# Design review: a minibinder for acetyl-CoA decarbonylase/synthase subunit gamma

The target is bacterial acetyl-CoA decarbonylase/synthase complex subunit gamma.

Target sequence: MLERLNIYTDPQRPMTVTQGIYEIGSPDENSPVLITTNFSLTYFIVSGEIEGSRIPSWLLIMDTEGLSVMTAWAAGKFSGDAVGMFVKKCGIEDKVKHKKIIIPGYAASISGDMEEELPGWEILIGPRDASLIPKFLKEMVK

Starting binder sequence: SSGKPFKELIDIAKDFLKEVFKDDPKKYNFFMDILGDFEDSDDDNSIFFLIELKDVVEYLAKEKGGEKFEKQKEKFFTIFREFLKFRMKEKS

All structures and binding outcomes here are computed predictions, untested by experiment.

## 1. F31Y+K91Y

For F31Y+K91Y, the prediction is that binding worsens sharply. In the starting binder, Phe31 lies against target Met70 and Ala74, and Lys91 against target Leu2. The mutant cannot be placed reliably on the target. A hydroxyl may suit the nonpolar site at position 31 poorly, but either edit could be responsible. The starting binder remains the working design.

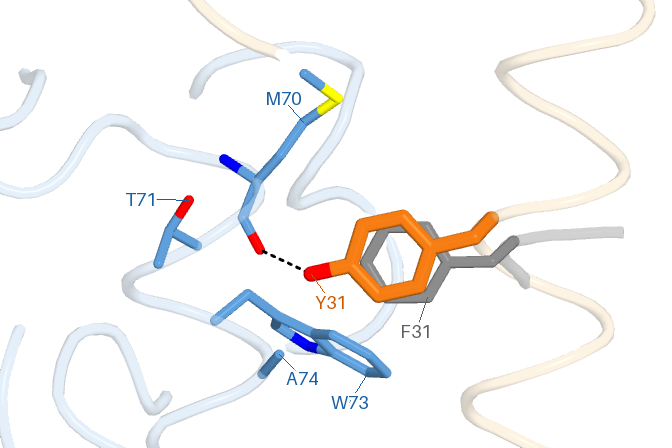
F31Y near target Met70, Thr71, Trp73 and Ala74, with the old side chain gray, the new one orange and target residues blue. Throughout, dashed lines are the polar contacts of just the one model drawn; the text follows the consensus of the predictions, so the two can differ.

## 2. D37Q

In mutant D37Q, predicted binding is diminished. Binder Asp37, on helix 2, forms a salt bridge with target Arg128, which neutral glutamine only grazes. The lost charge pairing is the likely cost, and a new hydrogen bond from binder Asn45 to target Asp129 does not rescue the mutant. Asp37 stays.

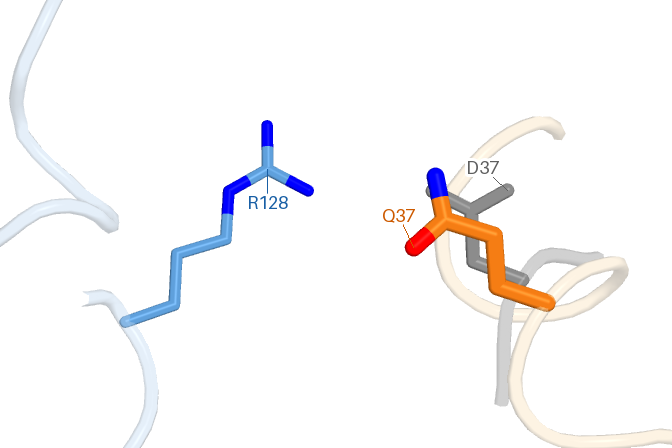
D37Q beside target Arg128.

## 3. E52R

When E52R is applied, binding is expected to weaken. Binder Glu52, on helix 3, rests against target Ser68 and Met70. Arginine keeps only Met70, and binder Met88 also loses touch with target Leu2. The longer, positive side chain may fit poorly here, though size and charge cannot be separated. The edit is dropped.

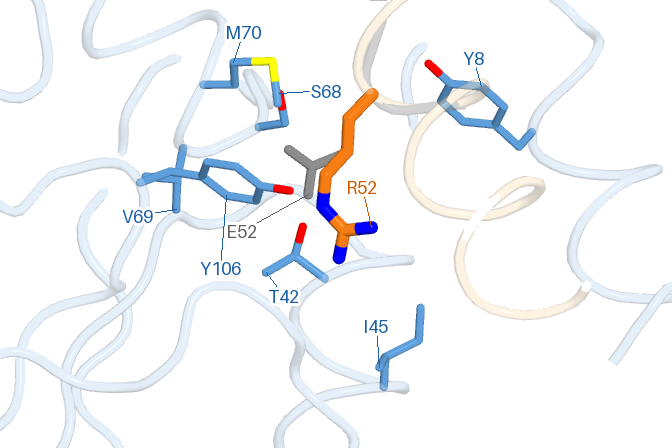
E52R among target residues including Ser68, Val69, Met70 and Tyr106.

## 4. E52Q+Y59R

If E52Q+Y59R goes ahead, the working design is predicted to be by far the better binder, so neither edit is kept. Glutamine removes the charge at binder position 52, while arginine replaces the Tyr59 ring that covers target Leu67, Thr71 and Ala75. No dependable complex emerges. Losing aromatic cover on that largely nonpolar patch is a plausible cause, but it is not isolated.

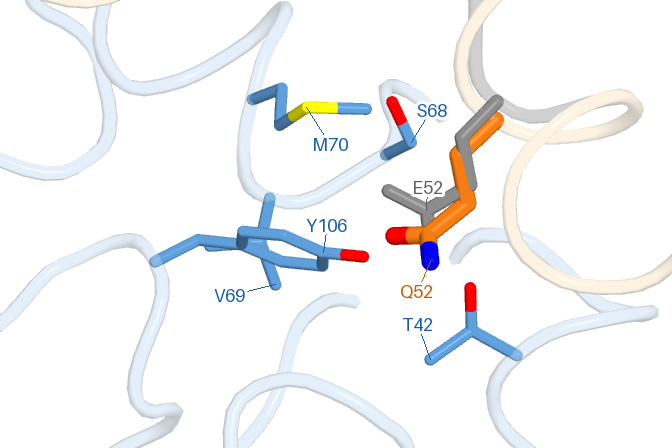
E52Q with target Thr42, Ser68, Val69, Met70 and Tyr106.

## 5. F31K+L53Y

The F31K+L53Y variant shows much poorer predicted binding and is set aside. Lysine puts a charge where binder Phe31 meets target Met70 and Ala74. Tyrosine enlarges binder Leu53, a helix 3 residue with no consistent target contact. The mutant's placement is uncertain, so a mismatch between charge and nonpolar surface is only a possible explanation.

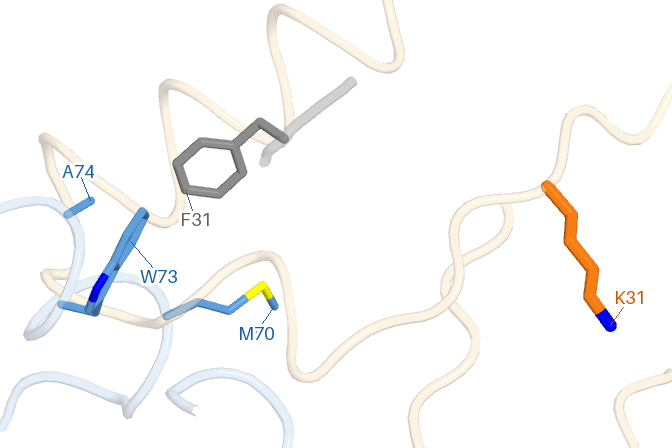
F31K laid onto the earlier design's pose, near target Met70, Trp73 and Ala74.

## 6. K27M

Applied to the working design, K27M strongly disfavors modelled binding. Binder Lys27, on helix 2, lies along target Trp73 and Ala74 and hydrogen-bonds to the Ala74 backbone. Methionine offers similar length but no side-chain donor, and the mutant finds no well-defined position. This suggests that the lysine's charged tip matters, and Lys27 is retained.

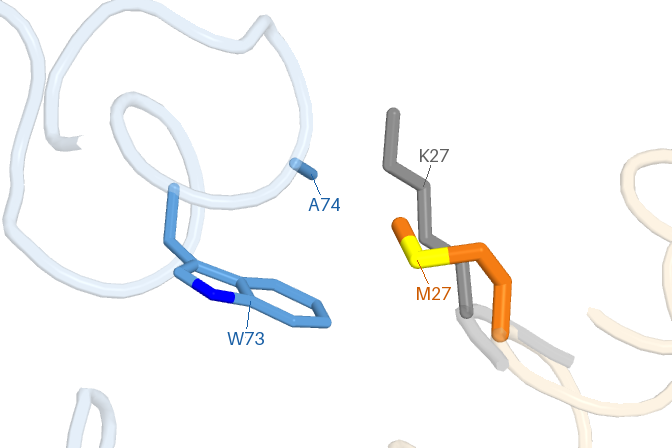
K27M beside target Trp73 and Ala74.

## 7. I34M

For I34M, the computed result is that binding worsens greatly. Binder Ile34, on helix 2, sits against target Tyr106, whereas the mutant yields no trustworthy arrangement. Both side chains are hydrophobic, so shape may be the issue: branched isoleucine could support the ring better than longer, more flexible methionine. Ile34 stays.

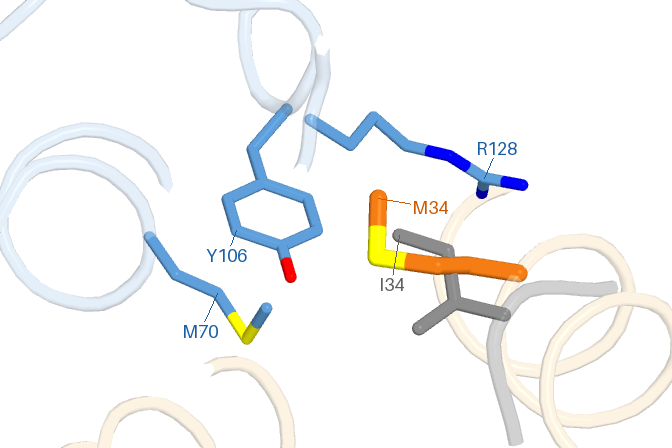
I34M with target Met70, Tyr106 and Arg128.

## 8. D33V+E52R

In mutant D33V+E52R, predicted binding is severely diminished, and neither edit carries forward. Binder Asp33 only brushes target Arg128, while Glu52 contacts target Ser68 and Met70. The mutant has no reliable docking. E52R is already unfavorable alone, and removing an acid near Arg128 may add to the penalty.

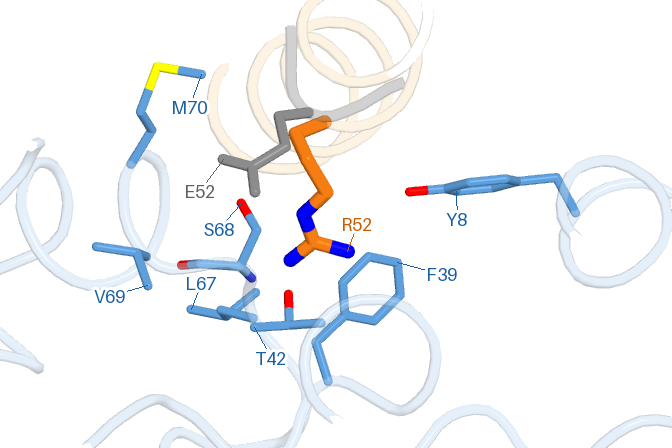
E52R laid onto the earlier design's pose, with target residues including Phe39, Ser68 and Met70.

## 9. D33E+E52L

When D33E+E52L is applied, binding is expected to persist about unchanged. The longer binder Glu33 reaches target Arg128 to form a salt bridge. Binder Leu52 keeps target Met70 and trades Ser68 for Phe39, while binder Met88 loses target Leu2. The edits could each be neutral or could offset one another. The working design stays as it is.

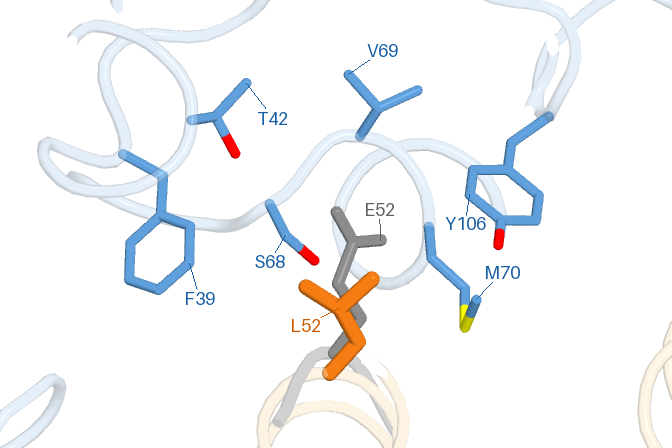
E52L among target residues including Phe39, Ser68, Met70 and Tyr106.

## 10. F30Y+F48Y

If F30Y+F48Y goes ahead, the working design is predicted to be outperformed as a binder. On helix 2, Tyr30 preserves the ring contacts with target Trp73 and Tyr106 and adds a hydrogen bond to the Tyr106 backbone. On helix 3, Tyr48 keeps target Met1 and Ile45 and gains Leu41.

Adding a polar bond while keeping aromatic packing is a plausible benefit, although neither edit can be credited alone. The gain comes despite binder Asp43 now lying near the like-charged target Asp129. This mutant becomes the working design.

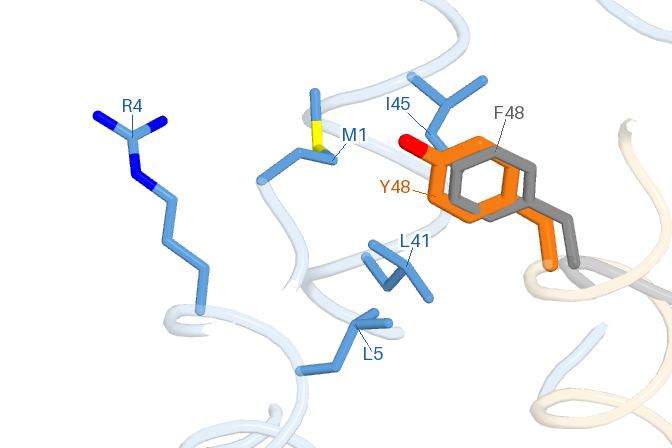
F48Y with target Met1, Arg4, Leu5, Leu41 and Ile45.

## 11. F49S+V56I

The F49S+V56I variant shows poorer computed binding. Binder Phe49 touches target Met70 and Tyr106, whereas serine makes no lasting contact. Further along helix 3, Ile56 still meets target Thr71 but loses valine's backbone hydrogen bond to it and its contact with Met70. Thinner packing around Met70 may explain the decline, even though binder Phe38 now reaches that residue. Both edits are dropped.

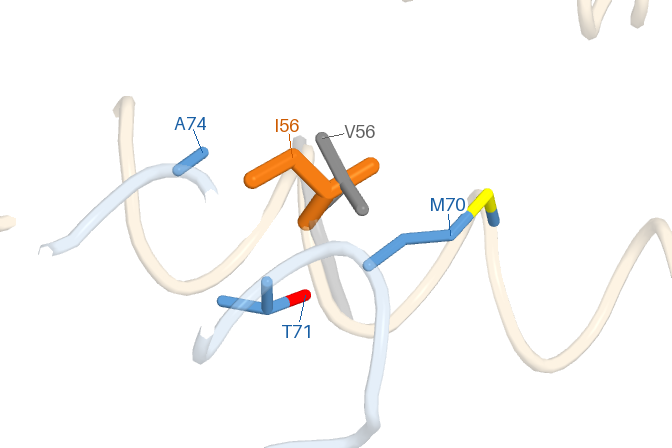
V56I beside target Met70, Thr71 and Ala74.

## 12. Y30K

Applied to the working design, Y30K heavily disfavors predicted binding. The edit removes the binder ring that meets target Trp73 and Tyr106, along with the hydroxyl that bonds to the Tyr106 backbone. No convincing complex remains. A flexible, charged chain is probably a poor substitute among these aromatics, and Tyr30 stays.

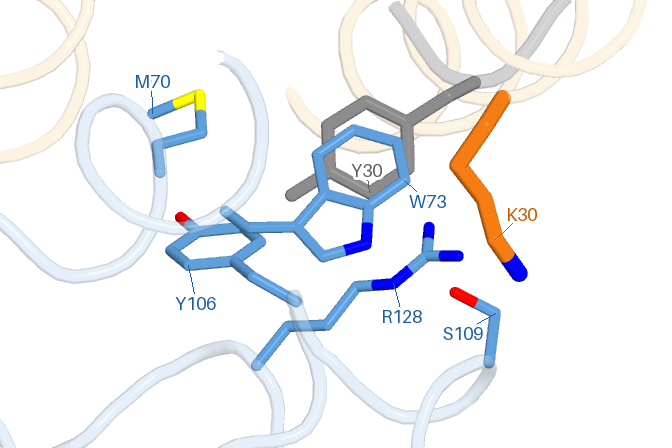
Y30K with target Met70, Trp73, Tyr106, Ser109 and Arg128.

## 13. D55K

For D55K, the prediction is that binding worsens. Binder Asp55, on helix 3, hydrogen-bonds to target Ser68 and Thr71, including the Ser68 backbone. Lysine cannot accept such bonds and instead leans on target Phe39. New contacts from binder Lys54 to target Thr9 and binder Glu58 to target Pro11 apparently fail to replace that network. The edit is not kept.

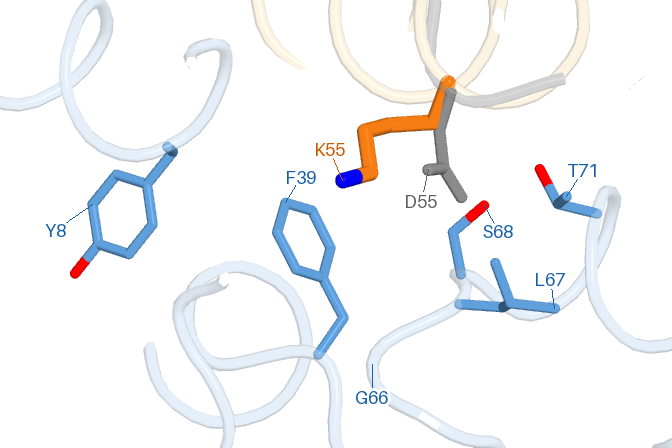
D55K among target residues including Phe39, Ser68 and Thr71.

## 14. Y30L+D43R

In mutant Y30L+D43R, modelled binding is greatly diminished. Binder Leu30 retains target Trp73 but loses the packing and hydrogen bond with Tyr106, and binder Ile34 loses target Met70. In a binder loop, Arg43 replaces a like-charge approach to target Asp129 with a salt bridge and hydrogen-bonds to Ser131. Since those changes look favorable, the missing tyrosine is the likelier cause, though unproven. Neither edit is adopted.

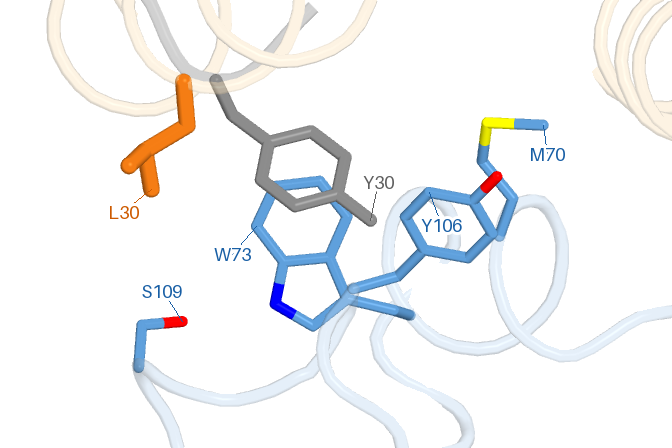
Y30L with target Met70, Trp73, Tyr106 and Ser109.

## 15. Y30F+F31Y

When Y30F+F31Y is applied, binding is expected to weaken drastically. The binder loses the hydroxyl that bonds to target Tyr106 and gains one where Phe31 meets target Met70 and Ala74. The mutant's position is unresolved. Because Phe30 supports a defined interface in the starting binder, suspicion falls mainly on Tyr31, as in mutant 1. The working design is unchanged.

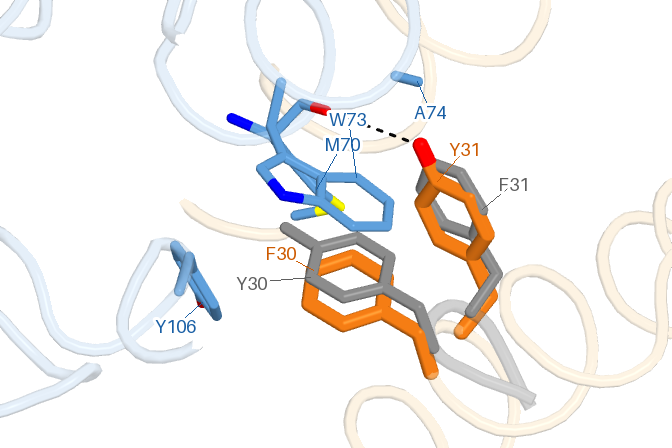
Y30F+F31Y near target Met70, Trp73, Ala74 and Tyr106.

## 16. F31L+M88L

If F31L+M88L goes ahead, the working design is predicted to remain much the better binder, and so it stands. Leucine keeps binder position 31 nonpolar but removes the ring facing target Met70 and Ala74. M88L shortens a helix 4 side chain that touches target Leu2. No secure placement results. Hydrophobicity alone may be insufficient at position 31, but M88L could also contribute.

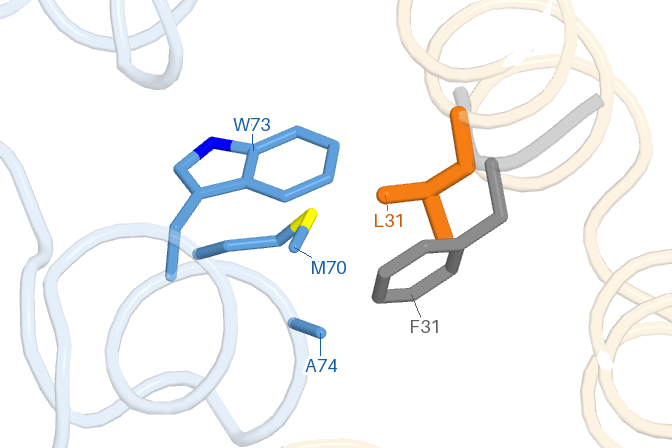
F31L beside target Met70, Trp73 and Ala74.

## 17. F49L

The F49L variant shows better predicted binding and becomes the working design. Binder Phe49 presses against target Met70 and Tyr106, while leucine only skims these and Asp129, so its own contacts do not explain the gain. Neighboring binder Tyr48, however, leaves target Leu41 and picks up Tyr106, Asp129 and Ala130. Leucine may make room for that shift while keeping nonpolar bulk that the serine of mutant 11 lacks.

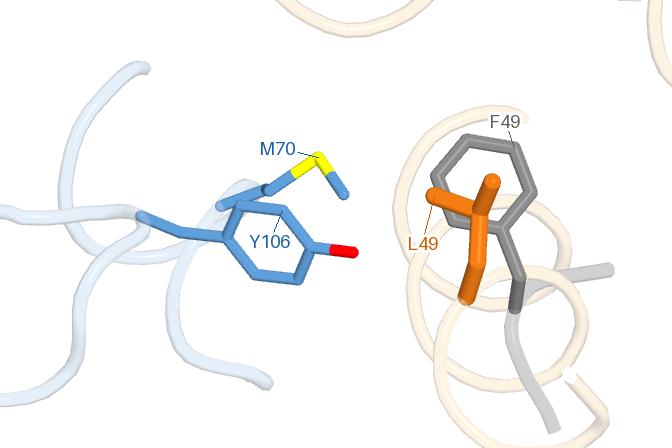
F49L beside target Met70 and Tyr106.

## The resulting design and what the target favors

The best design carries F30Y+F48Y+F49L and is predicted to bind far better than the starting binder, with a confidently modelled interface.

Final binder sequence: SSGKPFKELIDIAKDFLKEVFKDDPKKYNYFMDILGDFEDSDDDNSIYLLIELKDVVEYLAKEKGGEKFEKQKEKFFTIFREFLKFRMKEKS

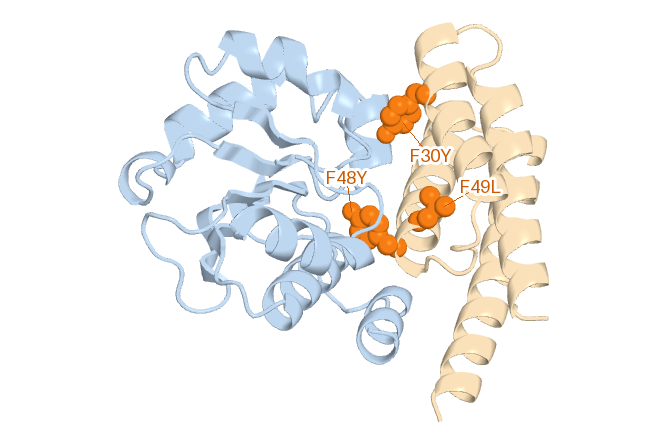
The whole final complex, with the target pale blue, the binder pale orange and the side chains changed by F30Y+F48Y+F49L as orange spheres.

On binder helix 2, the predictions favor aromatic and branched side chains against target Met70, Trp73, Ala74 and Tyr106. Tyr30 combines packing with a hydrogen bond to the target backbone, and mutants with lysine or leucine there fare far worse. Phe31 is worth keeping, since every mutant that replaces it falls sharply, although each carries a second edit. Methionine is a poor replacement for either Lys27 or Ile34. Acidic side chains suit target Arg128, which pairs with binder Asp33 and Asp37 in the final model.

On binder helix 3, the predictions favor Tyr48 beside a medium-sized, nonpolar Leu49, and a hydrogen-bond acceptor, Asp55, facing target Ser68 and Thr71. Binder Glu52 ends up bonded to target Ser68 and the backbone of Val69 and Met70, although leucine is tolerated there alongside D33E in the starting binder. Binder Val56 and Tyr59 cover the surface around target Thr71 and are best retained, on the evidence of paired edits only.

The predictions argue against positive charge at binder positions 30, 52 and 55, against neutralizing Asp37, and against giving up the Tyr30 ring even when a new salt bridge forms elsewhere.